# Designing an antibody against cyanophage Pam3 gp18

The target is the cyanophage baseplate Pam3 plug gp18 domain-containing protein.

Target sequence: MQIIPFKEPAQWQEQIELDNQTFVLSFRWNAMNEYWVMDILTRDLVPIILGIKVVANYNLTSQYVNDGKPTGDIVCQNIIGGEGKIQRLDMGEVTELIYYSLGEFA

Starting antibody Fv, numbered sequentially along each chain: VH: QVQLQQPGAELVKPGASVKMSCKASGYTKKYSLDTWVKQRPGQGLEWIGDIYTAYGKINYNEKFKSKATLTVDTSSSTAYMQLRSLTSEDSAVYYCARLVVSKRYPRTGKQYWGQGTSVTVSS VL: DIVLTQSPVSLAVSLGQRATISCRASESAFLIYIAYMYWYQQKPGQAPKLLIYRVSNLASGIPARFSGSGSRTDFTLTIHPVEADDVATYYCQQRVNGIQTFGGGTKLEIK

Nothing here is measured: every structure and every effect on binding comes from a model.

## 1. Heavy-chain 57, 102 and 105

What follows from heavy-chain K to S at position 57, S to K at 102 and Y to G at 105? K57 forms a salt bridge with target E83, while S102 grazes target G92 and E93, and Y105 grazes I3.

Prediction: The variant is predicted to weaken binding, and its placement is uncertain. Serine cannot keep the salt bridge, which may contribute. The starting design stays.

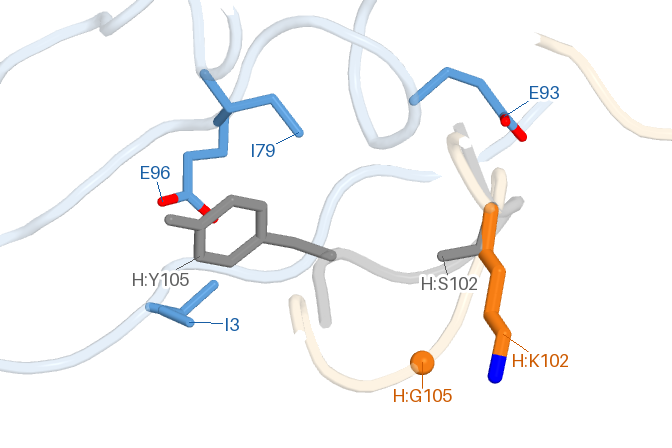
Heavy-chain Y to G at 105 and S to K at 102, overlaid on the earlier pose near target I3 and E93, with old side chains gray, new ones orange and target residues blue. Each close-up shows one of several predicted models, with close polar atoms joined by dashes; the description keeps to bonds found in a majority of the models.

## 2. Heavy-chain 102 and 107, light-chain 55

How do heavy-chain S to R at position 102, R to L at 107 and light-chain V to G at 55 fare? Only S102 reaches the target, brushing G92 and E93.

Prediction: Predicted affinity decreases, so the mutations are dropped. With no reliable pose, contacts cannot explain why.

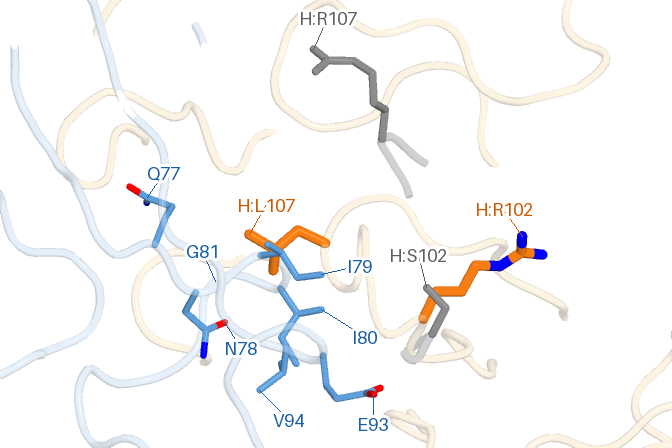
Heavy-chain R to L at 107 and S to R at 102, overlaid on the earlier pose near target I79 and E93.

## 3. Heavy-chain 99, 103 and 104

What about heavy-chain L to V at position 99, K to R at 103 and R to F at 104? L99 rests against target I80, K103 skims G92 and E93, and R104 has no lasting contact.

Prediction: The predicted effect is negative, the pose is unresolved, and nothing is kept. The shorter valine may reach I80 less well.

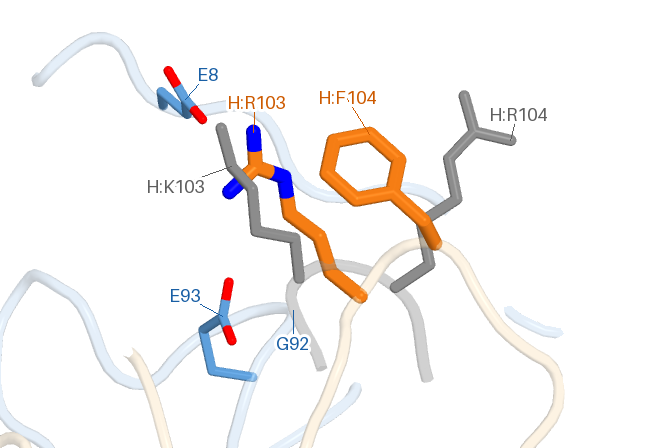
Heavy-chain K to R at 103 and R to F at 104, overlaid on the earlier pose near target G92 and E93.

## 4. Heavy-chain 33 and 107, light-chain 33

What comes of heavy-chain L to Y at position 33, R to F at 107 and light-chain Y to F at 33? Heavy-chain L33 touches target I80, and R107 makes no steady contact. Light-chain Y33 hydrogen-bonds to target D73 and lies against V75, Y100 and F105.

Prediction: This set is predicted to impair binding and is discarded. No dependable pose emerges, but phenylalanine lacks the hydroxyl for the D73 bond, a plausible cost.

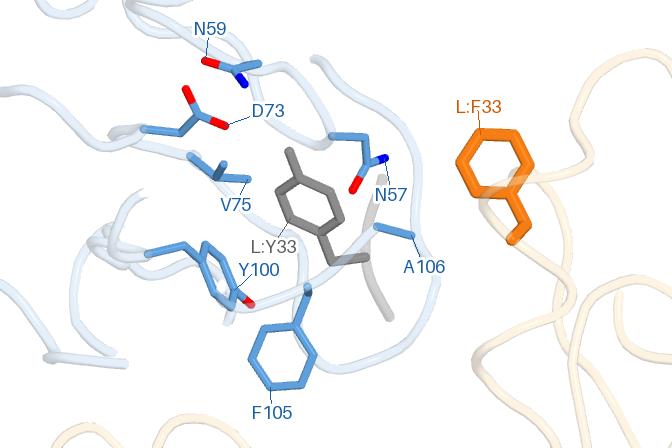
Light-chain Y to F at 33, overlaid on the earlier pose near target D73, V75, Y100 and F105.

## 5. Heavy-chain 57, 101 and 102

How does the design respond to heavy-chain K to D at position 57, V to P at 101 and S to K at 102? K57 pairs with target E83, V101 contacts E93 and V94, and S102 grazes G92 and E93.

Prediction: The modelled interface deteriorates and its geometry is unclear. Aspartate could repel E83, and proline could distort the CDR-H3 loop. The starting design remains.

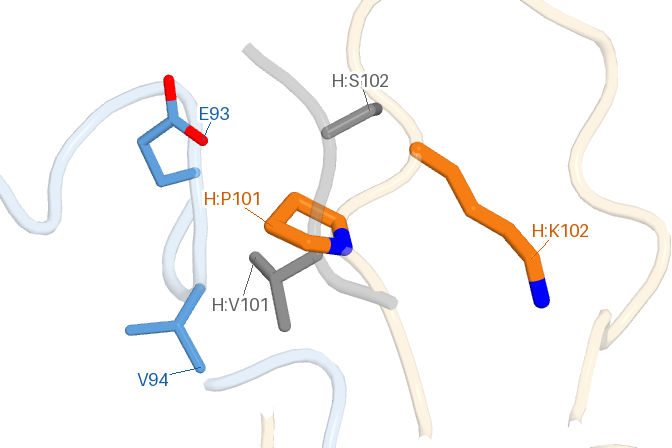
Heavy-chain V to P at 101 and S to K at 102, overlaid on the earlier pose near target E93 and V94.

## 6. Heavy-chain 101 and 105, light-chain 95

What happens with heavy-chain V to P at position 101, Y to G at 105 and light-chain R to K at 95? V101 sits against target E93 and V94, and Y105 brushes I3. R95 hydrogen-bonds to the target's I80 backbone and touches G81.

Prediction: Binding is predicted to weaken, with no trustworthy placement, and the variant is set aside. Proline and glycine may both alter the shape of CDR-H3.

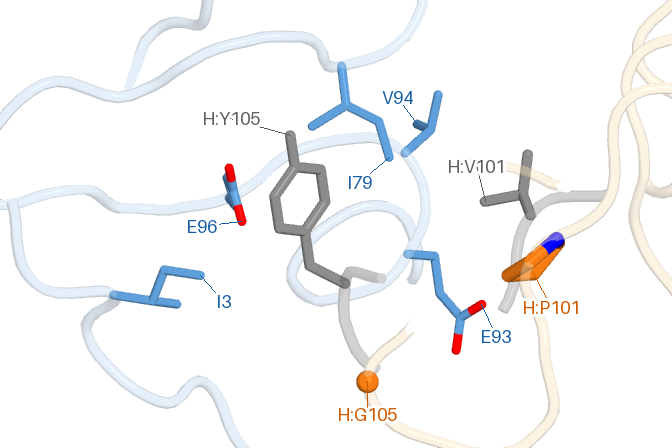
Heavy-chain V to P at 101 and Y to G at 105, overlaid on the earlier pose near target I3, E93 and V94.

## 7. Heavy-chain 31 and 106, light-chain 32

What about heavy-chain Y to F at position 31, P to S at 106 and light-chain I to V at 32? Y31 touches target E93, P106 has no lasting contact, and I32 nestles against target N57, Y58 and V75.

Prediction: Predicted affinity increases, making this the best design so far. V32 keeps all three neighbors, while F31 and S106 make no steady contact. Heavy-chain V101 gains target I80, and light-chain N97 hydrogen-bonds to target N57. The loops may settle better, though no single mutation can be credited.

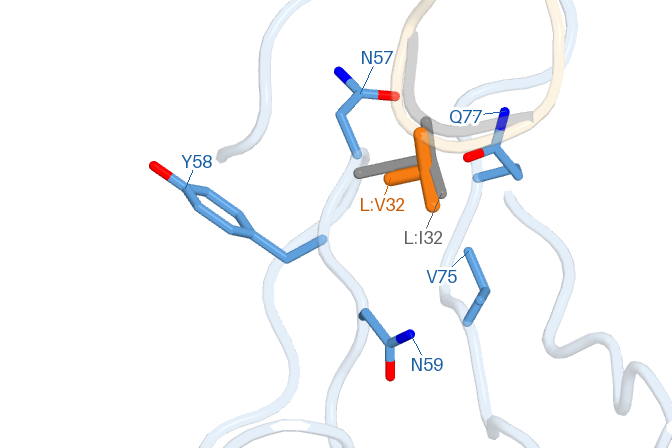
Light-chain I to V at 32, beside target N57, Y58 and V75.

## 8. Heavy-chain 55, light-chain 32 and 96

How do heavy-chain Y to R at position 55, light-chain V to I at 32 and V to L at 96 fare? Y55 touches target Q87 and hydrogen-bonds to D90. V32 meets target N57, Y58 and V75, and V96 skims G81.

Prediction: The predicted effect is negative, so none is adopted. The pose is uncertain, but losing the ring against Q87 may matter.

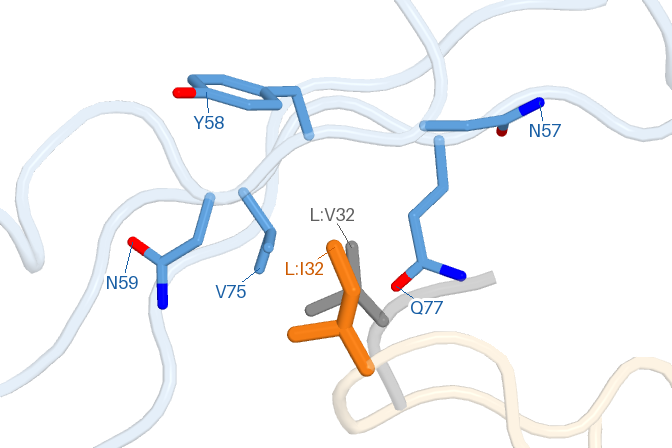
Light-chain V to I at 32, beside target N57, Y58 and V75.

## 9. Heavy-chain 105, light-chain 33 and 98

What follows from heavy-chain Y to V at position 105, light-chain Y to G at 33 and G to W at 98? Y105 now lacks steady contact. Y33 bonds to target D73 amid V75, Y100 and F105, while G98 shares a backbone hydrogen bond with target G81.

Prediction: The modelled interface deteriorates sharply, leaving no reliable pose, and the variant is dropped. Glycine probably leaves a gap at 33, while tryptophan may crowd the close backbone pairing.

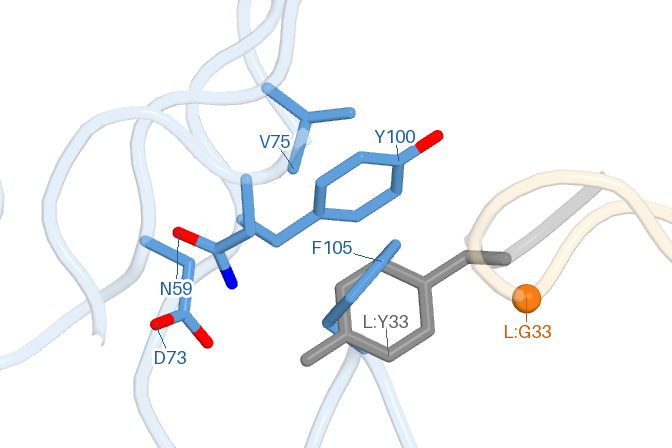
Light-chain Y to G at 33, beside target D73, V75, Y100 and F105.

## 10. Heavy-chain 52, light-chain 96

What comes of heavy-chain Y to N at position 52 with light-chain V to T at 96? Y52 leans on target V94, and V96 grazes G81.

Prediction: The pair is predicted to impair binding and is not kept. N52 only brushes target I80. Light-chain T96 and R95 gain backbone hydrogen bonds to target G82, but light-chain contacts with target I79 and G81 are lost. The new bonds apparently cannot offset the lost packing.

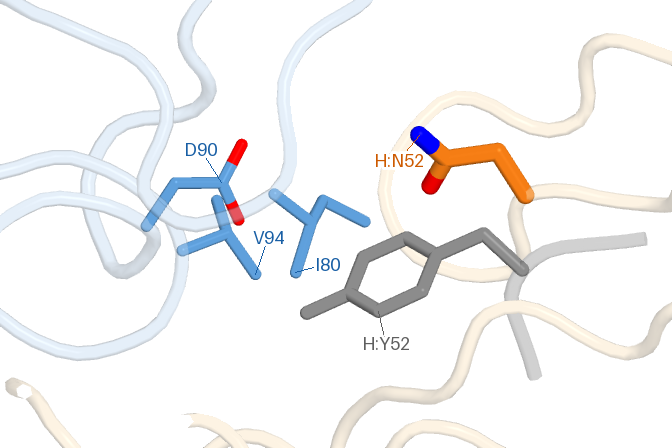
Heavy-chain Y to N at 52, beside target I80, D90 and V94.

## 11. Heavy-chain 102, light-chain 31

What happens with heavy-chain S to N at position 102 and light-chain L to F at 31? S102 skims target E93. L31 contacts target N57 and G81, and its backbone hydrogen-bonds to Q77.

Prediction: Predicted affinity decreases steeply, and both are discarded. Placement is unresolved, though the larger ring might displace the backbone from Q77.

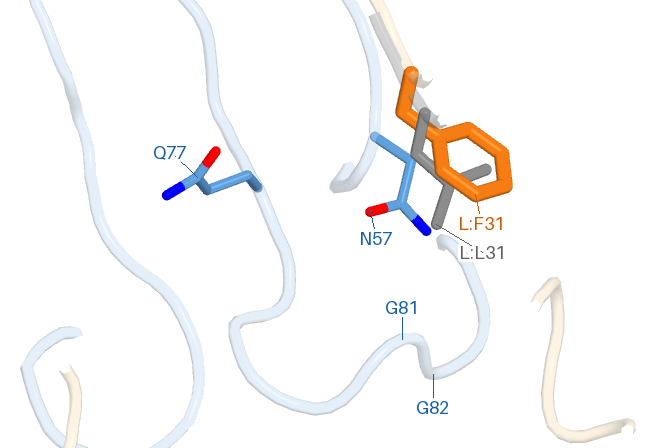
Light-chain L to F at 31, beside target N57, Q77 and G81.

## 12. Heavy-chain 33, light-chain 34

How does the design respond to heavy-chain L to Y at position 33 and light-chain I to M at 34? L33 rests on target I80, and I34 on Q77.

Prediction: The modelled interface improves, giving a new best design so far. Both residues keep their partners. Heavy-chain Y52 gains a hydrogen bond to target D90, and light-chain R54 one to the I79 backbone, perhaps outweighing lost light-chain contacts with target G81 and N57. Heavy-chain Y33 also appeared in variant 4, so the accompanying mutations seem to matter.

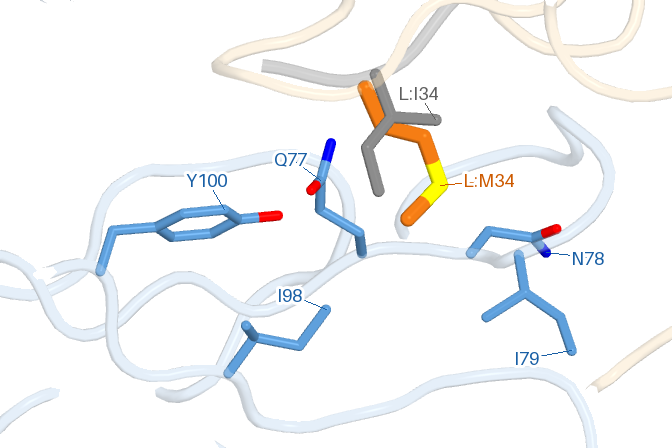
Light-chain I to M at 34, beside target Q77 and I79.

## 13. Heavy-chain 31 and 55, light-chain 32

What about heavy-chain F to N at position 31, Y to Q at 55 and light-chain V to F at 32? F31 now lies against target L89 and E93, Y55 against Q87 and D90, and V32 against N57, Y58 and V75.

Prediction: The variant is predicted to weaken binding greatly and is set aside. N31 loses steady contact, Q55 shifts to target G84 and K85, and F32 adds target N59. Heavy-chain K57 loses its salt bridge to target E83, suggesting that the heavy-chain loops slip without their two rings.

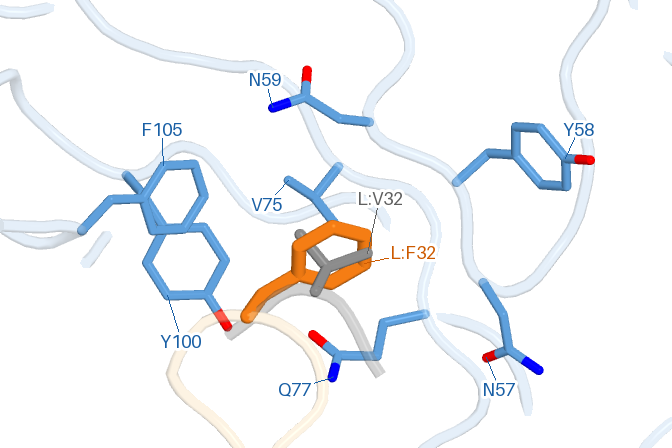
Light-chain V to F at 32, beside target N57, Y58, N59 and V75.

## 14. Heavy-chain 31, light-chain 32 and 36

How do heavy-chain F to R at position 31, light-chain V to S at 32 and Y to T at 36 fare? F31 touches target L89 and E93, and V32 touches N57, Y58 and V75. Y36 spans target N78 to G81, hydrogen-bonding to the N78 backbone.

Prediction: The predicted effect is strongly negative, and nothing carries forward. R31 forms salt bridges with target D90 and E93, but S32 touches only F105 and T36 only G81. Heavy-chain K57 loses target E83, and light-chain L31 loses N57 and Q77. New charge pairs seem a poor trade for that fit.

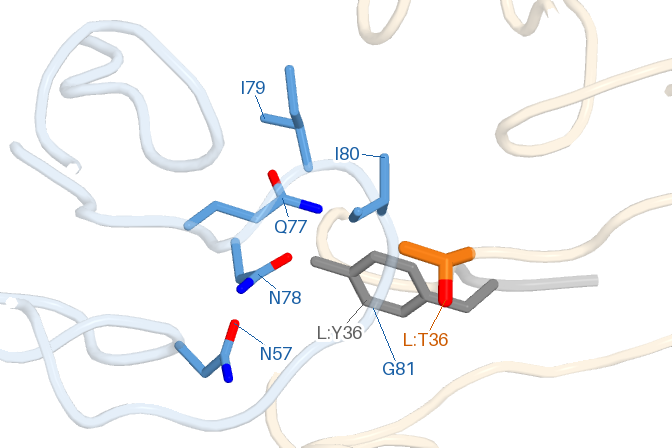
Light-chain Y to T at 36, beside target N78, I79, I80 and G81.

## 15. Heavy-chain 107 and 109, light-chain 95

What follows from heavy-chain R to L at position 107, G to I at 109 and light-chain R to K at 95? R107 now touches target I79, hydrogen-bonds to the G92 backbone and forms a salt bridge with E96. G109 has no steady contact, and R95 grazes target I80 and G81.

Prediction: These mutations are predicted to strengthen binding and join the best design so far. L107 settles against target M1, I3, E96 and I98, a largely nonpolar patch that plausibly suits leucine. I109 and K95 make only glancing contacts, while heavy-chain R104 gains a salt bridge with target E93. L107 and K95 appeared in variants 2 and 6, respectively, so any benefit probably depends on context.

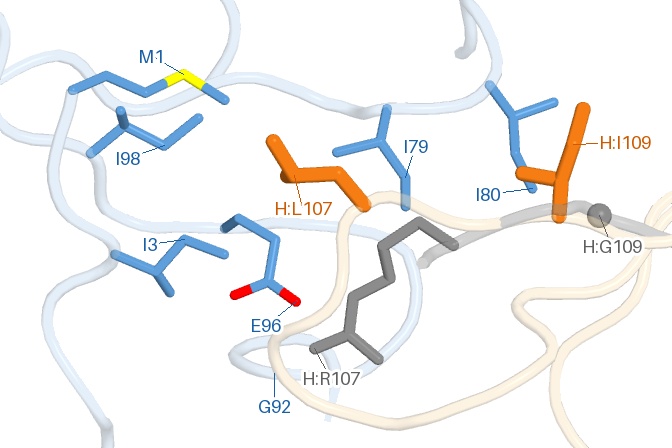
Heavy-chain R to L at 107 and G to I at 109, beside target M1, I3, I79 and I98.

## 16. Heavy-chain 55 and 109, light-chain 36

What comes of heavy-chain Y to F at position 55, I to L at 109 and light-chain Y to K at 36? Y55 contacts target Q87, and I109 brushes I79 and I80. Y36 covers target I79 to G81 and hydrogen-bonds to N57 and the N78 backbone.

Prediction: Predicted affinity decreases markedly, no dependable pose remains, and the variant is dropped. Lysine, like threonine earlier, probably cannot replace the broad ring and its hydroxyl at 36.

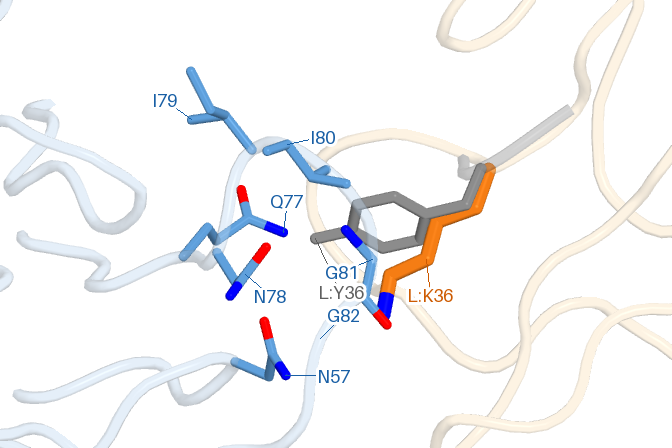
Light-chain Y to K at 36, overlaid on the earlier pose near target N57, N78, I79 and I80.

## What the predictions favor

The overall best is variant 15, which includes the mutations of variants 7 and 12. Its interface is confidently modelled, and it is predicted to bind far better than the start.

Final sequence: VH: QVQLQQPGAELVKPGASVKMSCKASGYTKKFSYDTWVKQRPGQGLEWIGDIYTAYGKINYNEKFKSKATLTVDTSSSTAYMQLRSLTSEDSAVYYCARLVVSKRYSLTIKQYWGQGTSVTVSS VL: DIVLTQSPVSLAVSLGQRATISCRASESAFLVYMAYMYWYQQKPGQAPKLLIYRVSNLASGIPARFSGSGSRTDFTLTIHPVEADDVATYYCQQKVNGIQTFGGGTKLEIK

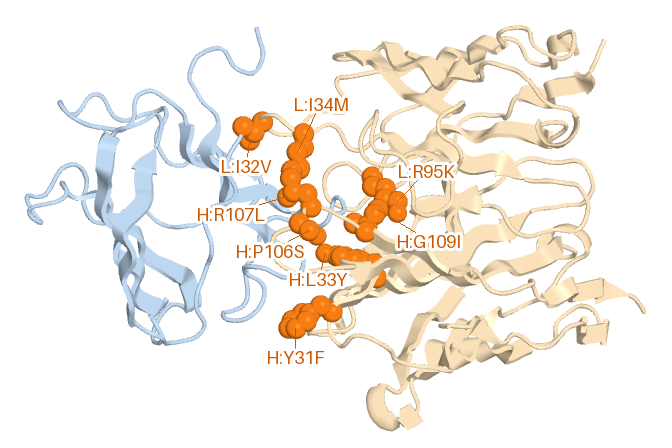
The final complex, with the target pale blue, the binder pale orange and side chains changed from the start as orange spheres.

Mutations always came in groups, so individual preferences are inferences. The predictions favor close coverage of target Q77 to G81, using heavy-chain Y33, L99 and V101, light-chain M34 and Y36, and backbone hydrogen bonds from light-chain L31, N97 and G98. Nearby, they favor a compact nonpolar side chain at light-chain 32 and tyrosine at light-chain 33, which both bonds to target D73 and packs against V75, Y100 and F105.

On the heavy chain, they favor aromatic rings at 31, 52 and 55 along target Q87 to V94, and positive charges at 57 and 104 facing target E83 and E93. Tyrosine at 105 and leucine at 107 cover the target's largely nonpolar N-terminal stretch.

The predictions argue against replacing the interface tyrosines, adding bulk at light-chain 31 or 98, placing proline at heavy-chain 101, enlarging heavy-chain S102, or giving up close packing to gain a salt bridge.